Study questions on a designed antibody Fv and an Asp23/Gls24 family envelope stress response protein

The target is an Asp23/Gls24 family envelope stress response protein from Tissierellia.
Target sequence: MNKNKFENGSIKISNDIFYMITAMATIEVEGVKSIVGVPSDAEKINAKNSKKGIEINFLESGIEISVKVSVEYGQKLEEIVKKIQENIKLKVEVMTSIKVLGVNICIESVEK
Starting design, VH and VL, each chain numbered sequentially: VH: QVQLLESGAVLARPGTSVKISCKASGFTFIFYDMHWVKQRPGQGLEWIGGNTALVERTMYDPKFQGRVTITADTSTSTVFMELSSLRSEDTAVYYCARIGLMYLNYWGQGTLVTVSS VL: DIQMTQSPSSLSASVGDRVTITCKASQDVSFAYSWYQQKPEKAPKSLIYYTDRLTDGVPSRFSGSGSGTDYTLTISSLQPEDFATYYCLQLGINYATFGGGTKVEIK

Structure prediction before any mutation:
């Protein structure tokens, strides 16, 4: 299902890895405070807690990702959403070779 | 703060191997690709390969495939590059770099490898 | 077999000049494009990511643009500290490719 054909064989990637990559790709964008329900400290993010603010729909042709975030006050919302979407798509596709069909970002709060 | 600290300069004979290291600190090591970049004296940058510890994936430029091995030790947050069958054209500075936001956002100081003719 | 052709390989310019450096990918694929500055005996420093986004601390006189196979780094008014070698990078799923570099020298 989530097979990766980079070398002399298939690399099997668990679905949990997609949540962890998505979480990391989201919080590394400047201006993101946190993913709702996920620790803001990257060192605390694990397979369990990364799923709380992230939904992933695994389809035959790729995946759809939805993320709920809290952003810093004073950010241009359209710009930060685009940065998050781009970083998630590219990081997931580069690391896993699985196509990202779309990324939906919901800004739940703006915090000081 | 993010820091990449590479191992010291190496003097090697043709036909031997060298293994150099890059110790990472200030970030969660397994979430970032670690790449190696070669630069011969007076010449441009040349990508060698990269390693993603989280998915245990390693990539190589075809020019180096078969002579280079990139590994990682997650317990020490260290990535290694071993280059075998050394030739004079392998004399270069070797940089490690981290990928973030899909670019090489942090660089090591470079490791000079000199292959004596 | 993807290549990045960077031009010119060198140029001479004066302080205040507008400088344009181009990179052309051999194939139109969806990759991430970035630009780097390198001074002698120093590690490269990142300038631009995602084609046109400035990295932190990079002056606004630097800008990037491009689409498809053609990508450009522009320095709107060259400063003394900008004399360096510049590289583009195409980063993809299984590999990366640097352009050959552009040395910007004092005229």
């Amino acid at each position: 299902m989530n097979k990766n054909k980079f070398e002399n064989g298939s690399i099997k990637i668990s679905n949990d890895i997609f949540y962890m990559i998505t979480a990391m790709a989201t919080i590394e964008v400047e201006g993101v405070k946190s993913i709702v329900g996920v620790p803001s400290d990257a060192e605390k993010i694990n397979a369990k807690n990364s799923k709380k603010g992230i939904e992933i729909n695994f389809l035959e042709s790729g995946i759809e990702i939805s993320v709920k975030v809290s952003v810093e006050y004073g950010q241009k919302l359209e710009e930060i959403v685009k940065k998050i979407q781009e970083n998630i798509k590219l990081k997931v596709e580069v690391m896993t070779s699985i196509k990202v069909l779309g990324v939906n970002i919901c800004i739940e709060s703006v915090e000081k | 703060q993010v820091q990449l600290l590479e191992s010291g300069a190496v003097l090697a004979r043709p036909g031997t191997s060298v293994k150099i290291s890059c110790k990472a600190s200030g970030f969660t090591f397994i979430f970032y690709d670690m790449h190696w970049v070669k630069q011969r004296p007076g010449q441009g940058l040349e990508w060698i390969g990269g390693n993603t510890a989280l998915v245990e994936r390693t990539m190589y430029d075809p020019k180096f495939q078969g002579r280079v091995t990139i590994t990682a030790d997650t317990s020490t947050s260290t990535v290694f590059m071993e280059l075998s069958s050394l030739r004079s054209e392998d004399t270069a500075v070797y940089y490690c770099a981290r990928i973030g936001l899909m670019y090489l956002n942090y660089w090591g100081q470079g490791t000079l490898v000199t292959v004596s003719s | 077999d993807i290549q990045m052709t960077q031009s010119p390989s060198s140029l001479s310019a004066s302080v205040g000049d507008r400088v344009t450096i181009t990179c052309k990918a051999s194939q139109d694929v969806s990759f991430a494009y970035s630009w780097y500055q390198q001074k002698p005996e120093k590690a490269p420093k990142s300038l631009i990511y995602y084609t046109d986004r400035l990295t932190d601390g990079v002056p606004s006189r630097f800008s990037g643009s491009g689409s498809g196979t053609d990508y450009t780094l522009t320095i709107s008014s060259l400063q003394p500290e900008d004399f360096a070698t510049y590289y583009c990078l195409q980063l993809g799923i299984n590999y990366a490719t640097f352009g050959g570099g552009t040395k910007v020298e004092i005229k």
Every structure and binding outcome here is computed; nothing has been measured.

Problem: The starting design is the first template. In VH, F31->L and Y32->V change CDR-H1, R57->L changes CDR-H2 and M102->L changes CDR-H3. F31 packs against target M20 and M24. Y32 touches M24 and hydrogen-bonds to E28. R57 packs on F6 and hydrogen-bonds to the backbone of V94 and M95. M102 packs on L90, K91 and V94. I only have budget for variants that improve binding. Does this set qualify?
Solution: It doesn't; predicted binding goes down, and the template stays. The model places the variant too uncertainly to read new contacts. One plausible factor is that leucine at 57 cannot make arginine's hydrogen bonds, but the four substitutions are not separated.

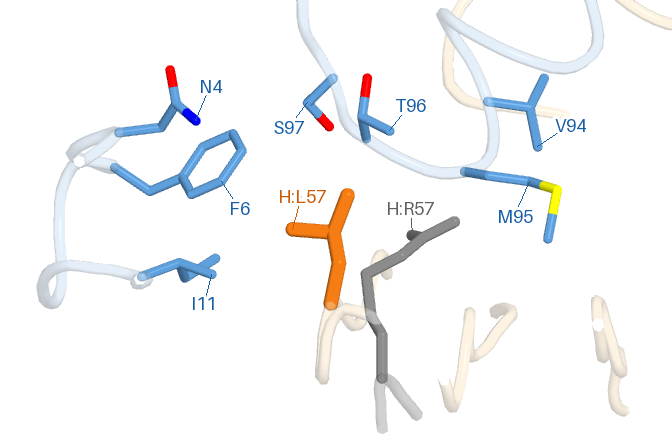
VH R57->L, shown with target residues including F6, V94 and M95; the old side chain is gray, the new one orange and the target blue. These views use one predicted model apiece and draw its polar contacts as dashes; the description keeps to bonds found in a majority of the models.

Problem: On the same template, VH M102->L is made alone. M102, in CDR-H3, packs on target L90, K91 and V94. I would appreciate it if you could let me know whether this substitution tends to improve or spoil binding to the target.
Solution: It is predicted to spoil it, by a large margin, so the template is kept. The new pose is again unreliable. Both side chains are greasy, so polarity does not explain the result, and the contacts offer no clear reason.

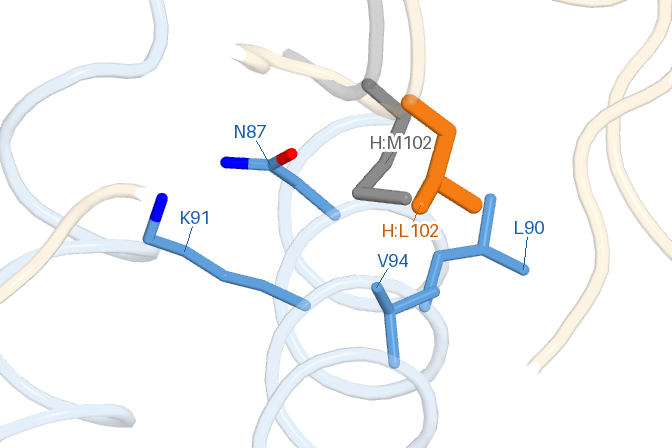
VH M102->L beside target N87, L90, K91 and V94.

Problem: VH V55->T changes a CDR-H2 residue that packs on target I17. Is the variant worth pursuing for binding?
Solution: No, it is expected to bind far worse, and the template is unchanged. No trustworthy contacts are available for T55. Threonine is more polar than valine, which may suit greasy I17 less well in this setting.

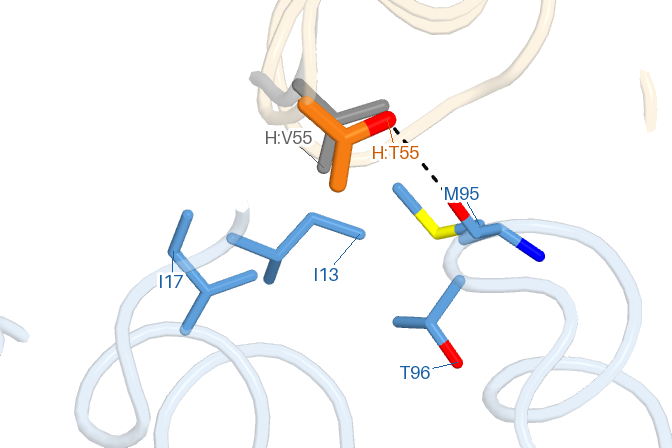
VH V55->T, with target I13, I17, M95 and T96.

Problem: VH D33->V (CDR-H1) and T52->A (CDR-H2) are made together. D33 lies near target V94 and M95 with little real contact, while T52 packs on M95. Keep or toss, binding-wise?
Solution: Keep; predicted binding improves greatly, and this design becomes the template. V33 now packs on M95, and A52 still does. In VL, F31 gains contact with E93, A32 with L90 and L91 with V94, although VH L101 loses a backbone hydrogen bond to E28 and M102 loses L90 and K91. Removing a charge and a polar group beside greasy M95 probably helps, but the pair's effects cannot be divided.

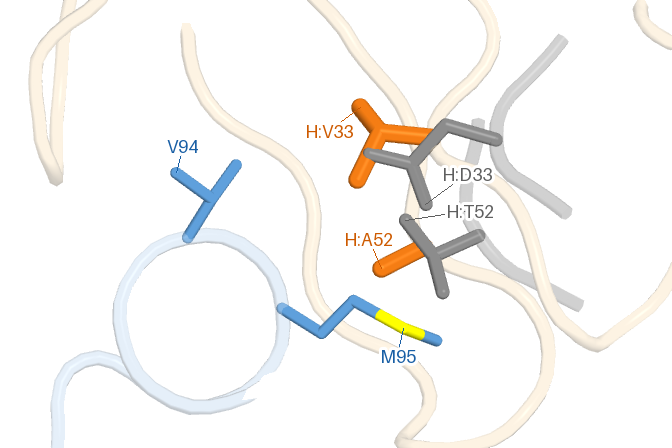
VH D33->V and T52->A near target V94 and M95.

Problem: VL Y50->E changes a CDR-L2 residue that packs on target E86 and L90 and hydrogen-bonds to N87. I only have budget for variants that improve binding. Does it qualify?
Solution: It doesn't; predicted binding drops sharply, and the template stays. E50 sits close to target E86, and like charges repel, which is the likely problem. VL F31, A32 and L91 also lose their contacts with E93, L90 and V94.

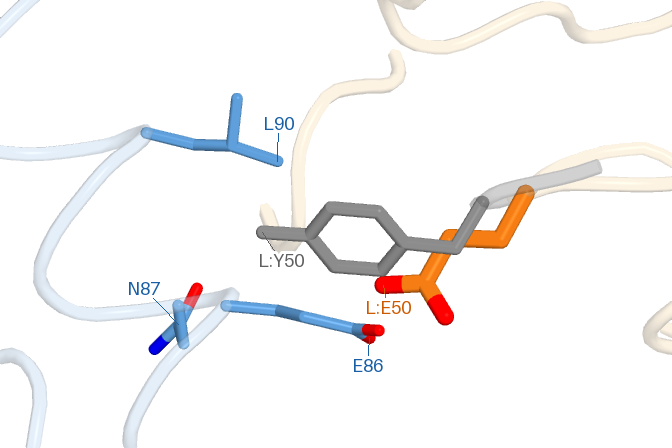
VL Y50->E beside target E86, N87 and L90.

Problem: VH L104->I lies in CDR-H3, where L104 has no steady contact with the target. I would appreciate it if you could let me know whether the substitution tends to improve or spoil binding.
Solution: It is predicted to improve it, and the variant becomes the template. I104 has no steady target contact either. Elsewhere in VH, L54 now packs on M20 and V55 on M95 and T96, while VL F31 and A32 lose E93 and L90. Any benefit is presumably indirect; the contacts do not show how it arises.

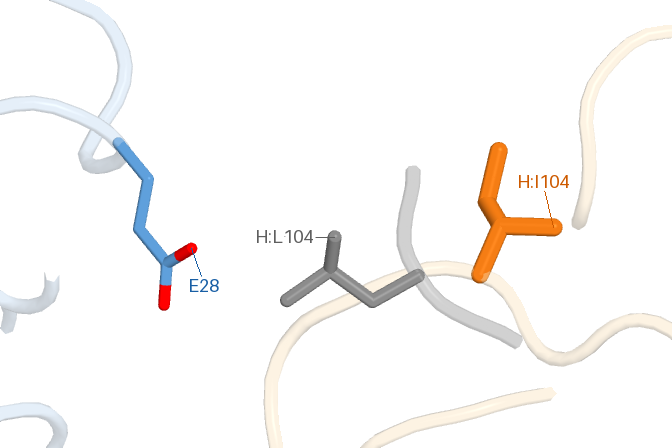
VH L104->I, with target E28.

Problem: VH F31->Y alters a CDR-H1 residue that packs on target M20, M24 and I45 and whose backbone hydrogen-bonds to K91. Is the variant worth pursuing for binding?
Solution: No, the prediction is worse binding, and the template holds. Y31 keeps M20, M24 and the backbone bond but loses I45. Tyrosine's added hydroxyl is probably less welcome in such greasy surroundings. VH L54 and V55 also lose contacts.

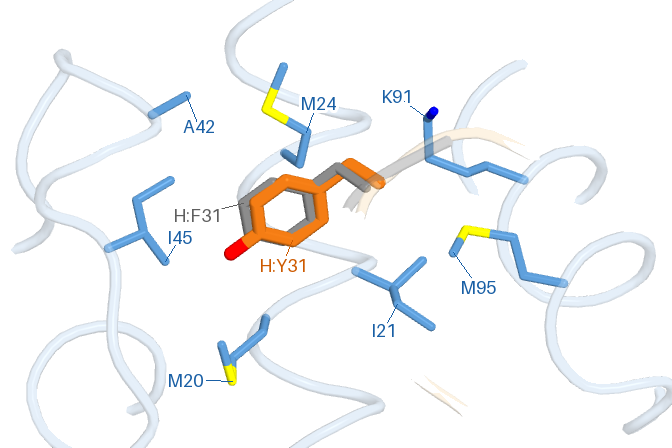
VH F31->Y among target residues including M20, M24, I45 and K91.

Problem: In VL, Y50->F (CDR-L2) and I93->E (CDR-L3) are combined. Y50 hydrogen-bonds to target E86; I93 packs on target E93 and S97. Keep or toss, binding-wise?
Solution: Toss; binding is predicted to worsen, and the template stays. F50 packs on E86 without the hydrogen bond, and the new glutamate at VL 93 has no steady contact. Placing an acid where isoleucine met the target's own acidic E93 may be unfavorable, though the two effects are not separated.

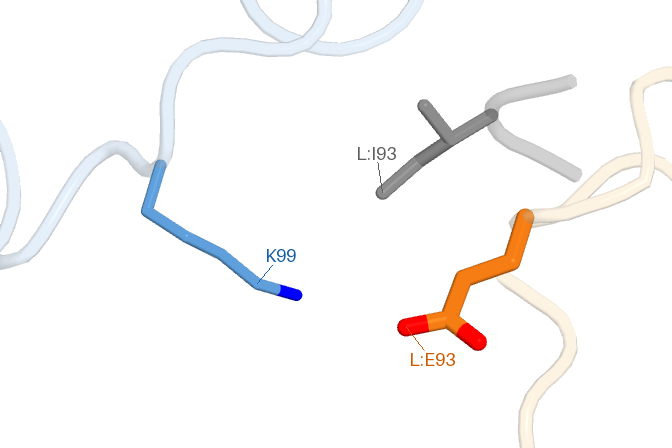
VL I93->E, with the old binder laid onto the new pose and target K99 drawn.

Problem: VH M59->D changes a CDR-H2 residue that only grazes target V94. I only have budget for variants that improve binding. Does it qualify?
Solution: It doesn't; computed binding goes down, and the template is kept. D59 has no steady contact, and VH V33, A52 and V55 all lose M95, while R57 gains a hydrogen bond to S97. A charged side chain probably suits this greasy area poorly.

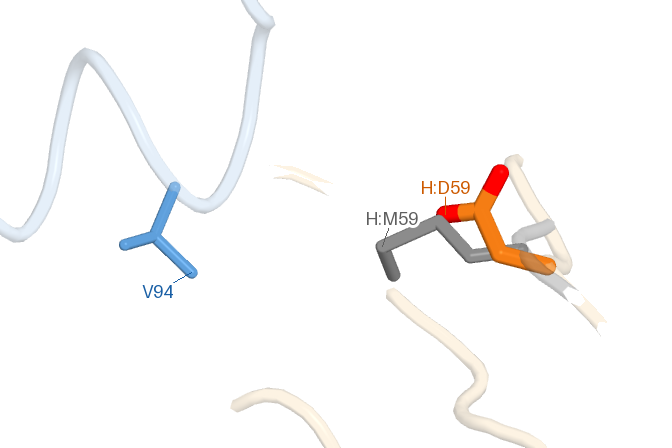
VH M59->D near target V94.

Problem: VL S30->G and F31->K both fall in CDR-L1. S30 has no steady target contact; F31 packs on L90. I would appreciate it if you could let me know whether the pair tends to improve or spoil binding.
Solution: It seems to do neither; predicted binding is about the same, and the template stays. Neither new residue holds a steady contact. VL L91 picks up L90, while Y50 loses its hydrogen bond to E86. Gains and losses may roughly cancel.

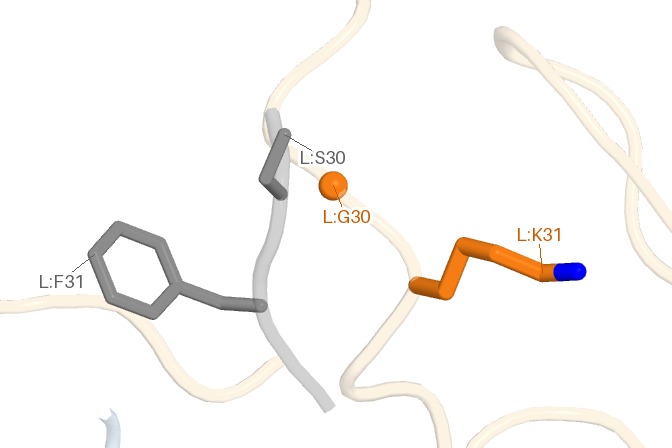
VL F31->K and S30->G, with the old binder laid onto the new pose and no target residue close enough to draw.

Problem: VH I30->D and Y32->L (CDR-H1), VH M59->Y (CDR-H2) and VL S30->I (CDR-L1) are made together. I30 lies near target M20 and M95, Y32 hydrogen-bonds to E28, M59 grazes V94, and VL S30 touches nothing steadily. Is this variant worth pursuing for binding?
Solution: No, it is predicted to bind far worse, and the template remains. The pose is too uncertain for contacts to be read. A charge at position 30, near two methionines, is one possible cause among four substitutions.

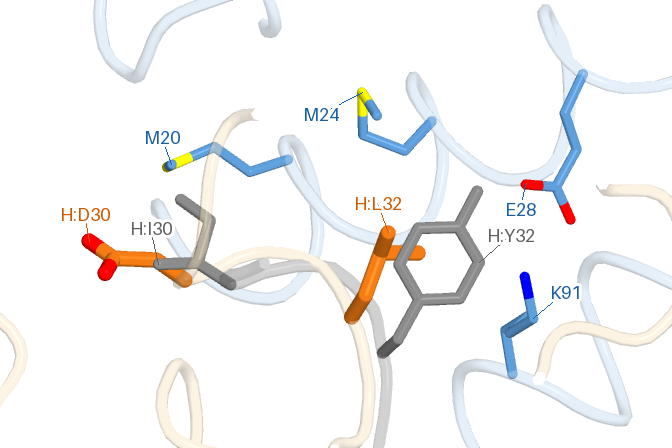
VH Y32->L and I30->D, with target M20, M24, E28 and K91.

Problem: VH Y32->H (CDR-H1), VH L101->I and Y103->R (CDR-H3) and VL F31->L (CDR-L1) are combined. Y32 hydrogen-bonds to target E28, L101 and VL F31 pack on L90, and Y103 lies near E28 and K91. Keep or toss, binding-wise?
Solution: Toss; the model expects weaker binding, and the template stays. H32 loses the hydrogen bond and R103 finds no steady contact. I101 packs on L90 and V94, VL L31 on V94, and VL I93 loses E93. No single substitution can be blamed.

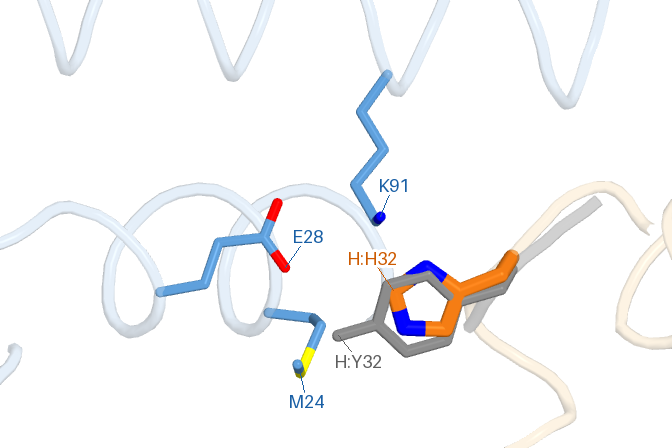
VH Y32->H beside target M24, E28 and K91.

Problem: Four VH substitutions come together: T28->V (CDR-H1), V55->T (CDR-H2), and I99->L and L101->V (CDR-H3). T28 packs on target A42 and E43, V55 on I13, M95 and T96, and L101 on L90; I99 has no steady contact. I only have budget for variants that improve binding. Does the set qualify?
Solution: It qualifies; predicted binding goes up, and this becomes the template. V28 keeps its contacts, L99 packs on K91, and V101 packs on E28, V29 and N87. T55 packs on M95 and hydrogen-bonds to its backbone, which valine's side chain cannot do. That may help, but the set does not isolate it, and Y32 loses its bond to E28.

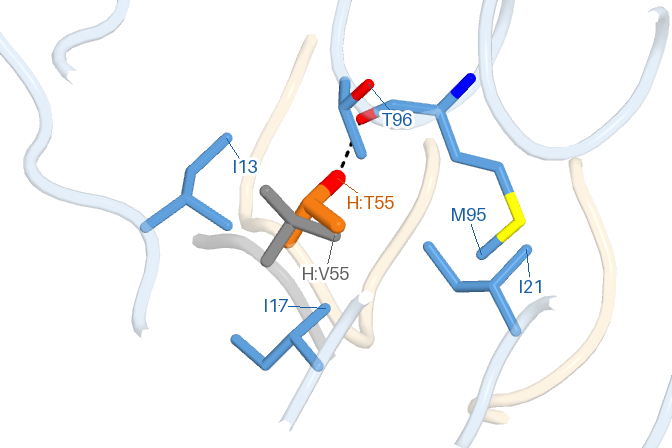
VH V55->T, with target I13, I17, I21, M95 and T96.

Problem: VL Y50->R changes the CDR-L2 residue that packs on and hydrogen-bonds to target E86. I would appreciate it if you could let me know whether the substitution tends to improve or spoil binding.
Solution: It seems to do neither; predicted binding is about unchanged, and the template stays. R50 forms a salt bridge with E86 but also sits near the like-charged K82, so attraction and repulsion may offset.

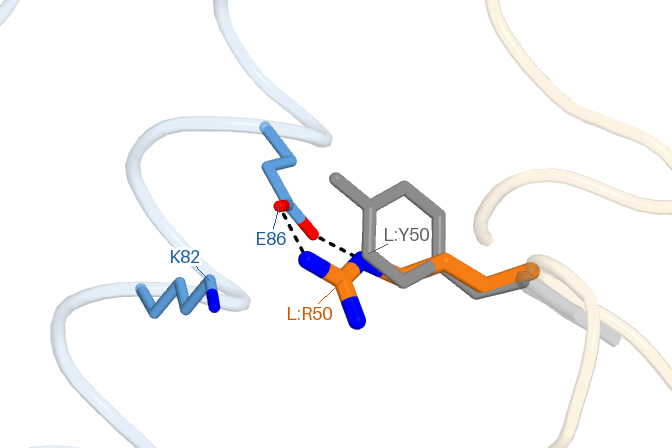
VL Y50->R beside target K82 and E86.

Problem: VH R57->I (CDR-H2), VH L99->N and M102->Q (CDR-H3) and VL Y50->N (CDR-L2) are combined. R57 packs on target V94 and M95 and hydrogen-bonds to the V94 backbone. L99 packs on K91, M102 on E86, N87 and L90, and Y50 packs on and hydrogen-bonds to E86. Is this variant worth pursuing for binding?
Solution: No, predicted binding is worse, and the template is kept. I57 packs only on T96, N99 just grazes V94, and Q102 has no steady contact. N50 keeps its hydrogen bond but not its packing. VH Y32 regains its bond to E28, yet losing greasy and arginine contacts together probably costs more.

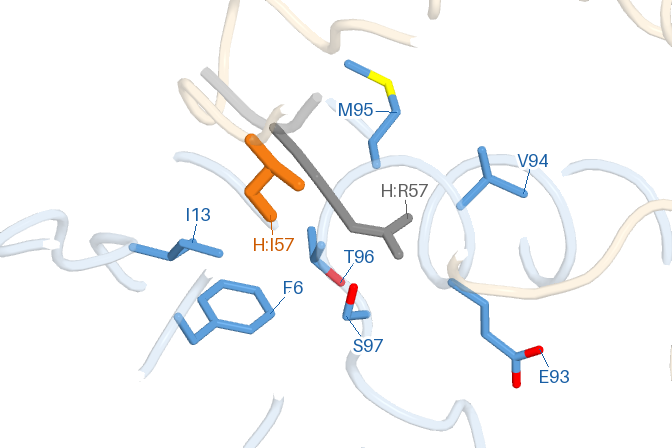
VH R57->I, with target residues including V94, M95 and T96.

The overall best is the design that introduced VH V28, T55, L99 and V101, which also carries V33, A52 and I104. It is predicted to bind far better than the starting design.
Final design, VH and VL: VH: QVQLLESGAVLARPGTSVKISCKASGFVFIFYVMHWVKQRPGQGLEWIGGNAALTERTMYDPKFQGRVTITADTSTSTVFMELSSLRSEDTAVYYCARLGVMYINYWGQGTLVTVSS VL: DIQMTQSPSSLSASVGDRVTITCKASQDVSFAYSWYQQKPEKAPKSLIYYTDRLTDGVPSRFSGSGSGTDYTLTISSLQPEDFATYYCLQLGINYATFGGGTKVEIK

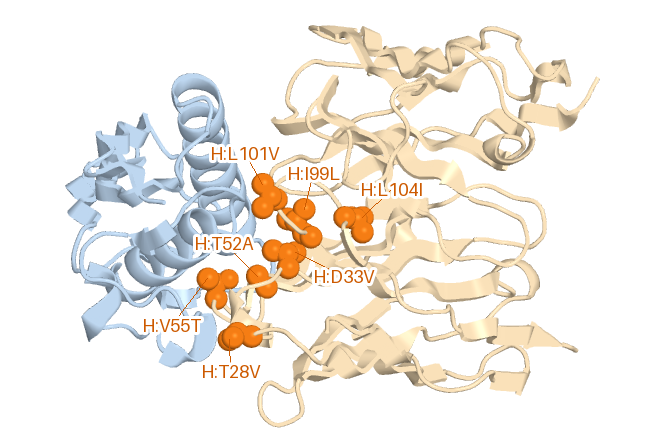
The whole final complex, with the target pale blue, the binder pale orange and the side chains that differ from the start as orange spheres.

What does this target want from a binder? The predictions favor a greasy VH surface against M20, M24, V94 and M95. F31 should stay phenylalanine, since tyrosine alone does worse. V33 and A52 suit M95 as a pair, and aspartate at 59 is best avoided. M102 looks demanding: even leucine does far worse. R57, with its hydrogen bond to the target backbone, looks worth keeping, although both replacements came in mixed sets. Position 55 depends on context: threonine fails alone on the starting design but belongs to a later set that improves. Y32 was replaced only within losing sets, so its value is unproven. In VL, position 50 faces E86: tyrosine and arginine perform alike, while glutamate should be avoided. VL F31 appears more tolerant, since lysine there, paired with S30->G, changes little. Finally, L104->I is a reminder that a residue without target contact can still matter.